Swapping residues in a nanobody against a staphylococcal DUF1798 protein

Our target was the DUF1798 domain-containing protein from Staphylococcus auricularis.

Target sequence: MIETLDQLLALLTTMSQTYERAKKEGDFDFFEVVQPFAEKVDQTLDQFKTFNKEVVRLPYMNQTKFDLLIENMKALSVECHFQRTSRKLFTEKLKATHYDLNYIKRNEL

Starting nanobody, numbered sequentially along its chain: QVQLQESGGGLVQAGGSLRLSCAASGSIISLNVVGWYRQAPGKQREFVAISGVFETIYAGSVKGRFTISRDNAKNTVYLQMNSLEPEDTAVYYCNVAKFLDQYWGQGTQVTVSA

This is the structural model for those sequences.
């Protein structure tokens, strides 16, 4: 689990950098950039889903929160490529996802 | 605060090689996005190479000649530069991105003479 969590945390860093490039330079090409990146994130999330039972047993976790974390990560993986994505809403989702992943990581150590 | 220190720059003739190093204070390299950027006089800083979790990306002008790598045990990032050309002359900067934070070194000068 720790390796998968570390991969997800590193992907959030990539999404933040991708968003800053989108804001500065414009949208990324969907087929050359967005789709391949989203597929890599989905593959990592599929690995993370194998830990569903372990995560939902943690204090303040449940199946609804776990599913939302997955959905938010998927949404971020696409949204970070577009200039029109709201900075406020993107950053709030990014920070919330980052907090949740670190919470899970701290409780597995 | 994390500090980054580049080294390995200098003067080299065209066709030569240099290896840049970037030492980080603290364990910041292994789980983050690392990269090299460069800035020639009178130009904007430009991307050279980035190494993420799943991807390594090079600027088209350096692809096949430059190689980014990292040694997590030494908390160090490298840039191997081969077949250097005068247009590679610039100040080279190490970069580490950790979530929303970015860390930059002070830069090391690379000068390629004809």
């Amino acid at each position: 689990m720790i390796e998968t969590l570390d991969q997800l945390l590193a992907l959030l860093t990539t999404m933040s950098q991708t968003y800053e490039r989108a804001k500065k330079e414009g949208d990324f090409d969907f087929f050359e950039v967005v789709q391949p990146f989203a597929e890599k994130v989905d593959q990592t999330l599929d690995q993370f889903k194998t830990f569903n039972k372990e995560v939902v047993r943690l204090p303040y976790m449940n199946q609804t929160k776990f599913d939302l974390l997955i959905e938010n990560m998927k949404a971020l993986s696409v949204e970070c490529h577009f200039q029109r994505t709201s900075r406020k809403l993107f950053t709030e989702k990014l920070k919330a996802t980052h907090y949740d992943l670190n919470y899970i990581k701290r409780n597995e150590l | 605060q994390v500090q980054l220190q580049e080294s390995g720059g200098g003067l080299v003739q065209a066709g030569g090689s240099l290896r840049l190093s970037c030492a980080a204070s603290g364990s910041i390299i292994s789980l983050n996005v690392v990269g090299w950027y460069r800035q020639a006089p009178g130009k904007q800083r430009e991307f050279v190479a980035i190494s993420g979790v799943f991807e390594t990306i090079y600027a088209g002008s350096v692809k096949g000649r430059f190689t980014i790598s990292r040694d997590n045990a030494k908390n160090t990032v490298y840039l191997q530069m081969n077949s250097l050309e005068p247009e590679d002359t610039a100040v080279y900067y190490c970069n580490v991105a950790k979530f929303l934070d970015q860390y930059w070194g002070q830069g090391t000068q690379v000068t390629v003479s004809a």

Every structure and binding effect here was a computed prediction, not a measurement.

We began with the starting nanobody as the template, meaning the best design so far. The first step swapped L to E at position 31 in CDR1, and N to S at 95 and L to W at 100 in CDR3. These residues had rested against target D6, grazed Q17 and leaned on K95, respectively. The predicted interface was less stable, and no reliable pose emerged. Glutamate may have been repelled by the acidic D6, though three simultaneous swaps left the cause open.

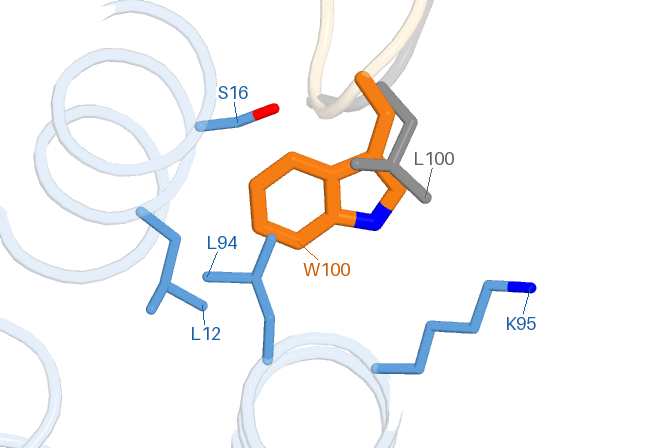
L to W at position 100, overlaid on the earlier pose near target L12, S16, L94 and K95, with the old side chain gray, the new one orange and target residues blue. Throughout, dashed lines are the polar contacts of just the one model drawn; the text counts only contacts that most of the models share.

The second step swapped V to N at position 33, F to A at 54 and L to Y at 100. Binder V33 had lain against target T13, T14 and Q17, F54 in CDR2 against L11 and K40, and L100 against K95. This binder was predicted to bind far worse and could not be placed with confidence. Perhaps it had given up too much nonpolar contact without replacing it.

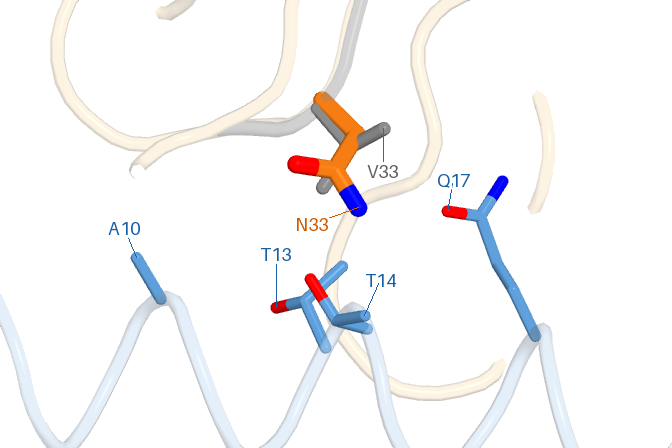
V to N at position 33, overlaid on the earlier pose near target A10, T13, T14 and Q17.

Next came two CDR2 swaps, G to S at position 52, which had no steady contact, and F to M at 54, which had touched target L11 and K40. The variant was expected to stick far better and became the template. Binder S52 brushed target A10, while M54 kept the old contacts, reached Q7 and made a backbone hydrogen bond to K40. The binder's framework also engaged, with Y37 hydrogen bonding to target Q17, and Q44 and R45 meeting K24. Meanwhile, binder L31, V53 and A97 loosened from target D6, A10 and Q17. Flexible methionine may have let the nanobody settle differently, although the serine could have contributed too.

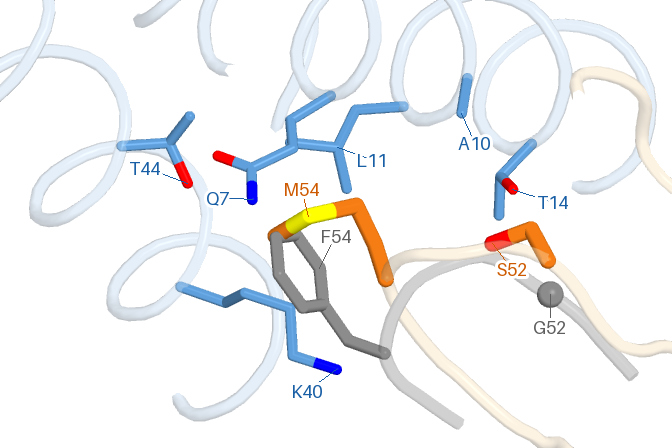
F to M at position 54 and G to S at 52, with target Q7, A10, L11, T14 and K40.

The fourth step swapped L to S at position 31, I to N at 57 and K to D at 98. The old residues only skimmed target D6, T14 and T13, respectively. The combination seemed favorable to predicted binding and was carried forward. Binder S31 nestled against target D6 and L9, and its neighbor S30 gained a hydrogen bond to D6. Binder N57 had no steady partner, D98 still skimmed target T13, and the recent framework contacts disappeared. A smaller residue at 31 plausibly let CDR1 approach the helix more closely.

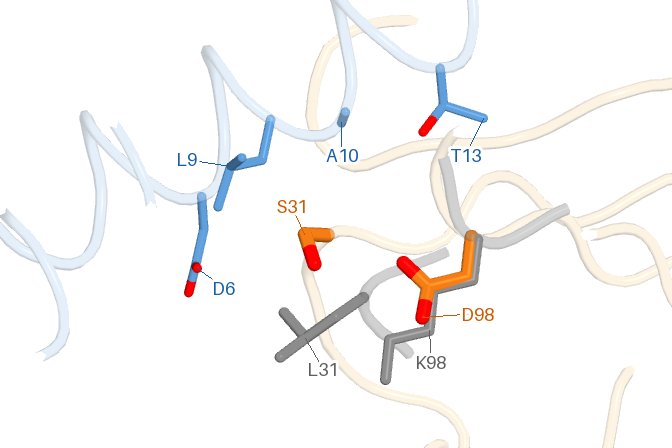
L to S at position 31 and K to D at 98, with target D6, L9, A10 and T13.

We then swapped S to F at position 31, which sat against target D6 and L9, and M to D at 54, which touched Q7, L11 and K40. The modeled interface was far less stable, with no dependable pose. Phenylalanine may have crowded CDR1, and aspartate may have put a charge too near the target's nonpolar L11.

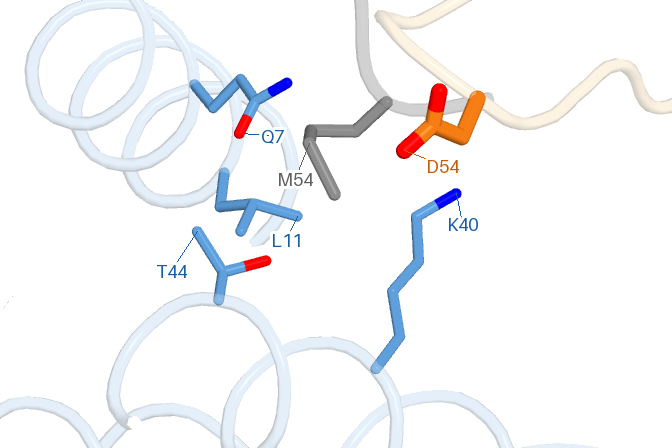
M to D at position 54, with target Q7, L11, K40 and T44.

Step six swapped S to N at position 30, M to S at 54 and F to Y at 99. Binder S30 had hydrogen bonded to target D6, and M54 had met Q7, L11 and K40. Binder F99 had lain against target L94, K95 and H98, with a backbone hydrogen bond to T13. Predicted binding was far worse, and no trustworthy pose was found. Three contact sites had changed together, so none could be singled out.

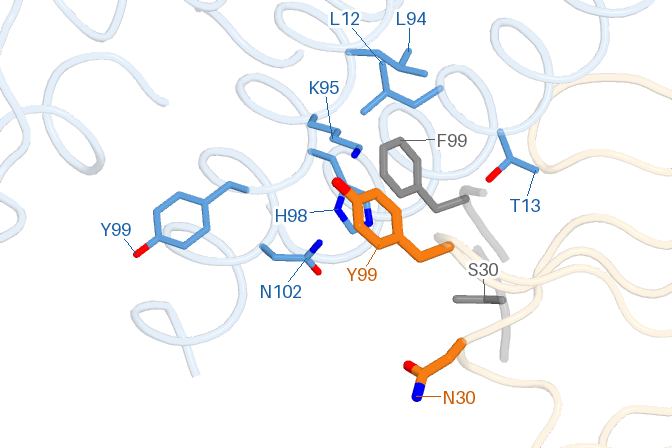
F to Y at position 99 and S to N at 30, overlaid on the earlier pose, with target L12, T13, L94, K95 and H98.

The seventh step swapped V to F at position 53, D to S at 98 and L to F at 100. The old residues had rested on target Q7, grazed T13 and leaned on K95, respectively. This binder was expected to stick far worse than the template, and its position was unresolved. One or both new rings may have been too bulky.

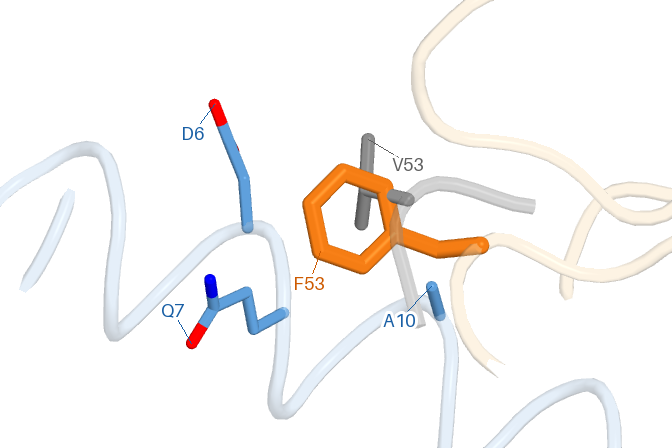
V to F at position 53, with target D6, Q7 and A10.

Step eight paired S to G at position 30, the hydrogen bond partner of target D6, with F to Y at 99, whose ring met L94, K95 and H98. The pair appeared strongly unfavorable to predicted binding and gave no convincing pose. Glycine had no hydroxyl to offer target D6, while tyrosine added one where it may have been hard to accommodate.

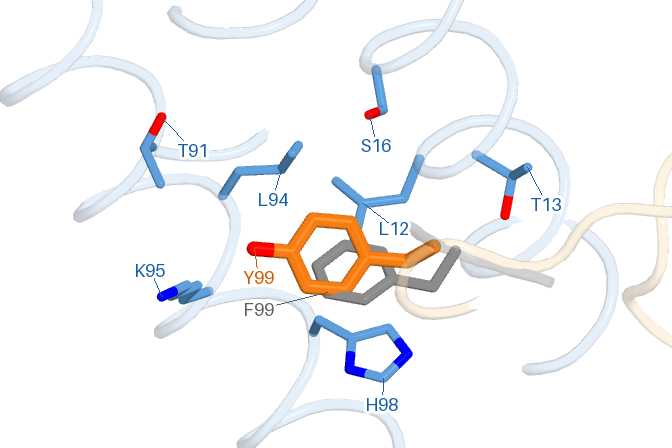
F to Y at position 99, with target L12, T13, L94, K95 and H98.

The ninth step swapped three CDR2 neighbors: V to G at position 53, M to G at 54 and E to Y at 55. Binder V53 had touched target Q7, M54 had met Q7, L11 and K40, and E55 had hydrogen bonded to T14. The computed interface was more stable, making this the template. The glycines made only light contact, but binder Y55 lay against target F37 and K40. Binder S52 now hydrogen bonded to the backbone of target A10, binder I50 met target T14, and framework F47 met target R21, while binder L100 eased away from target K95.

So a large side chain at 54 was dispensable in this setting. The glycines plausibly let the loop bend closer, with tyrosine taking over the packing, although no swap was tested alone.

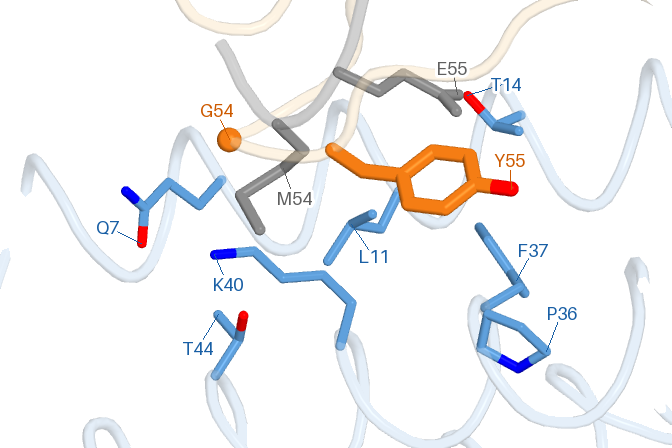
M to G at position 54 and E to Y at 55, with target L11, T14, F37 and K40.

From there we swapped Y to K at position 55, N to S at 95 and L to Y at 100. Binder Y55 had covered target F37 and K40, N95 had hydrogen bonded to Q17, and L100 had skimmed S16, L94 and K95. The variant was predicted to bind far worse and had no settled pose. Lysine beside target K40 probably brought like charges together, and serine may have been too short to reach Q17.

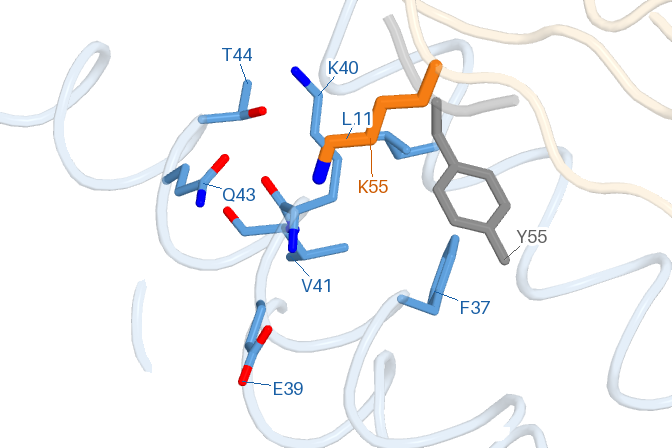
Y to K at position 55, overlaid on the earlier pose near target L11, F37 and K40.

Step eleven stayed in CDR3, with N to T at position 95, A to Y at 97 and D to S at 98. Binder N95 had bonded to target Q17, A97 had brushed T13 and Q17, and D98 had brushed T13. The binder was expected to hold on far less well. Its Y97 pressed against target Q17, but T95 and S98 had no steady partners. Binder S30, S31 and I50 also lost their contacts with target D6, L9 and T14, suggesting that the ring may have wedged the surfaces apart.

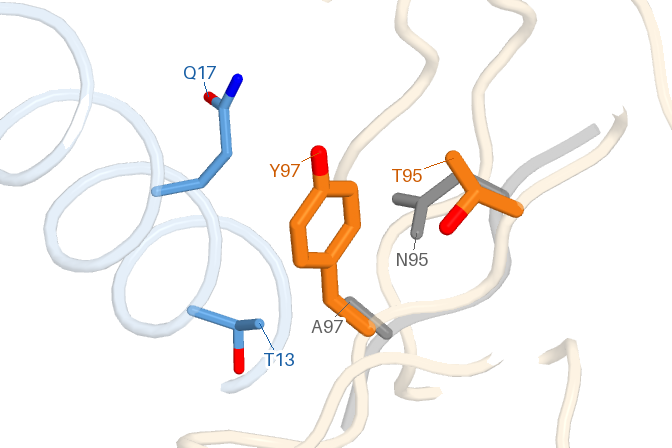
A to Y at position 97 and N to T at 95, with target T13 and Q17.

The twelfth step swapped V to L at position 33, S to A at 52 and G to S at 53. Binder V33 had sat on target A10 and T13, S52 had hydrogen bonded to T14 and the A10 backbone, and G53 had skimmed Q7, A10, L11 and K40. Together the swaps looked highly unfavorable to modeled binding. Binder L33 touched target T13, T14 and Q17, A52 touched A10, and S53 touched Q7, while I50 came away from T14. The new packing apparently could not make up for the hydrogen bonds lost at 52.

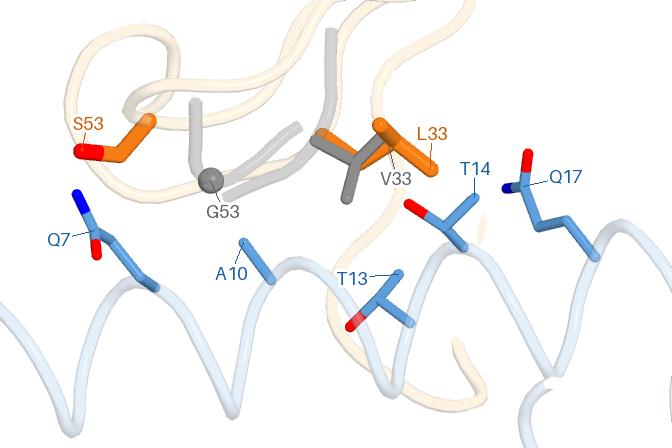
V to L at position 33 and G to S at 53, with target Q7, A10, T13, T14 and Q17.

Then came G to R at both positions 53 and 54, where the glycines had lightly touched target K40, and G53 also Q7, A10 and L11. The predicted interface was far less stable, and no clear pose remained. Two long, positive side chains probably crowded the turn and faced repulsion from target K40.

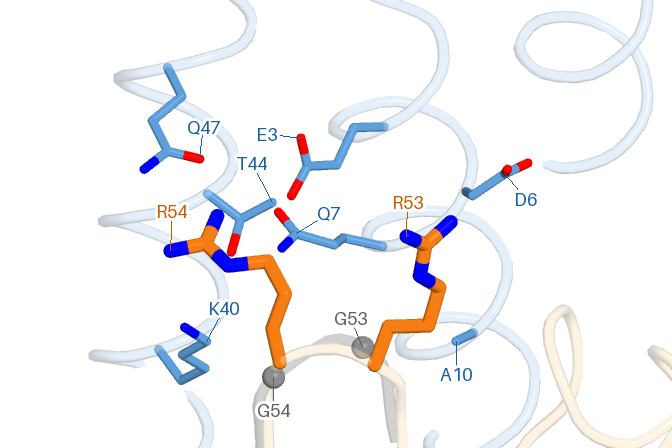
G to R at positions 53 and 54, overlaid on the earlier pose near target E3, Q7, A10 and K40.

Step fourteen swapped V to P at position 33, G to A at 54 and F to Y at 99. The old residues had met target A10 and T13, grazed K40, and lain among L12, L94, K95 and H98, respectively. Computed binding was far worse, with no reliable placement. Proline or alanine may have restricted the backbone, and the tyrosine was again a suspect.

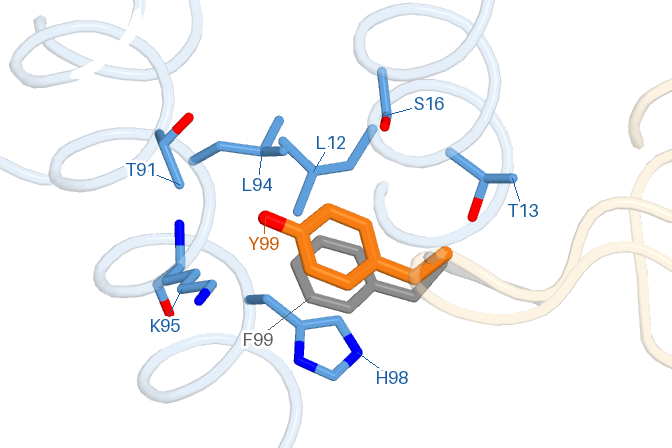
F to Y at position 99, overlaid on the earlier pose near target L12, L94, K95 and H98.

The fifteenth step swapped S to R at position 30, G to R at 53 and F to Y at 99. Binder S30 had bonded to target D6, G53 had skimmed the area around Q7, and F99 had met L12, L94, K95, H98 and T13. This variant was expected to stick far worse than the template.

Both arginines formed salt bridges with target E3, and R53 also touched Q7. Binder Y99 kept target L94, K95 and H98 but lost L12 and the backbone bond to T13. Binder S52 traded its bond to the target A10 backbone for simple packing, and Y55 gained target T14, while binder S31 and I50 left target D6 and T14. The salt bridges apparently did not repay the loss of close fit.

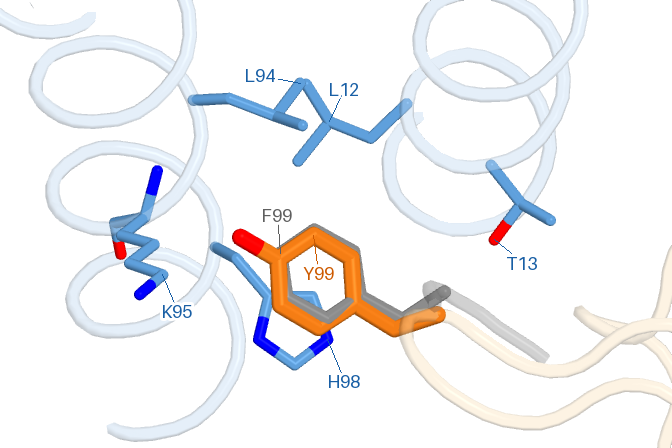
F to Y at position 99, with target L12, T13, L94, K95 and H98.

Step sixteen swapped S to N at position 31, which lay against target D6 and L9, and Q to R at 102 in CDR3, which hydrogen bonded to Q17. The pair seemed unfavorable to predicted binding. Binder N31 kept target D6 but lost L9, R102 bonded to S16 instead of Q17, and A97 settled against Q17. Both longer side chains may have fitted less neatly than the originals.

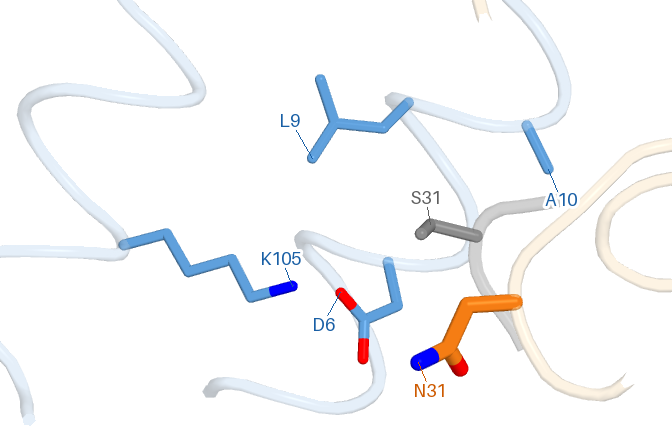
S to N at position 31, with target D6, L9, A10 and K105.

Next we swapped S to L at position 31, V to I at 33 and A to E at 97. The old residues had touched target D6 and L9, sat on A10 and T13, and brushed T13 and Q17, respectively. The modeled interface was far less stable and yielded no credible pose. Every swap added bulk, plausibly holding the nanobody off the helix.

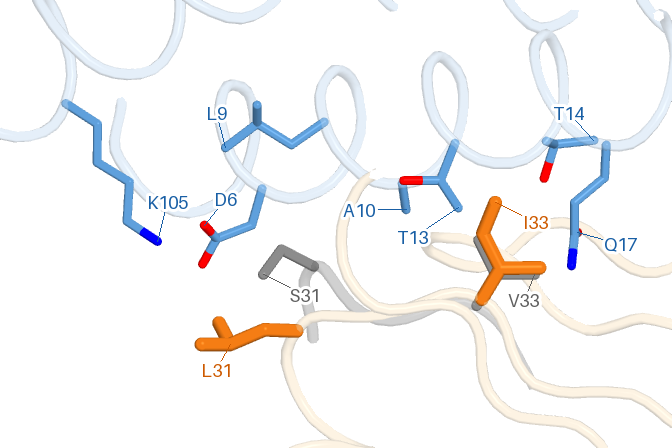
V to I at position 33 and S to L at 31, overlaid on the earlier pose near target D6, L9, A10 and T13.

Step eighteen swapped S to M at position 31, V to T at 33 and A to H at 97, where the old residues met that same target stretch from D6 to Q17. The binder was predicted to bind far worse and could not be placed reliably. Threonine nearly matched valine in shape, so its polarity, or the bulk at 31 and 97, may have been responsible.

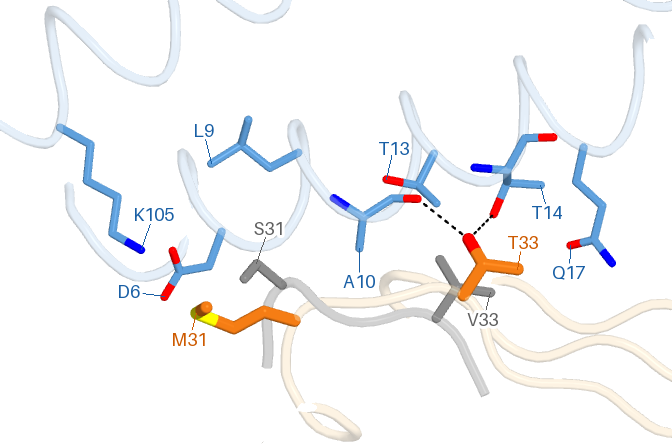
V to T at position 33 and S to M at 31, with target D6, L9, A10 and T13.

The best design overall was therefore the template from step nine, which also carried the swaps of steps three and four. It was predicted to bind far better than the starting nanobody, with a confidently modeled interface.

Final sequence: QVQLQESGGGLVQAGGSLRLSCAASGSIISSNVVGWYRQAPGKQREFVAISSGGYTNYAGSVKGRFTISRDNAKNTVYLQMNSLEPEDTAVYYCNVADFLDQYWGQGTQVTVSA

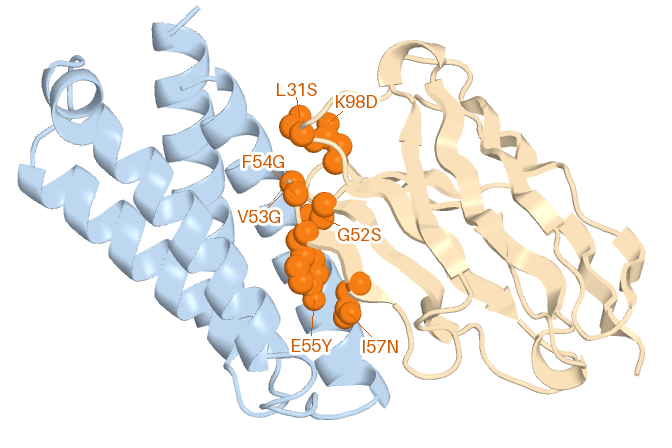
The final complex, with the target pale blue, the binder pale orange and side chains that differ from the start as orange spheres.

So what did this target want? Along its helix from D6 to R21, the predictions favored small residues fitting closely. Binder S30 and S31 served target D6 and L9, binder V33 sat on target A10 and T13, and binder S52 offered its hydroxyl to target T14 and the A10 backbone. Binder N95 and Q102 supplied amide hydrogen bonds to target Q17, with binder I50 and F47 packing on target T14 and R21.

On the flanks, the predictions favored aromatic rings: binder Y55, following glycines at 53 and 54, against target F37 and K40, and binder F99 among target L12, L94, K95 and H98. They went against designs with added bulk at binder positions 31 or 97, a replacement for valine at 33, positive charge near target K40, or tyrosine at 99. Because swaps always came in groups, these preferences remained inferences, but keeping the close fit and its hydrogen bonds consistently looked more promising than reaching for extra contacts with larger side chains.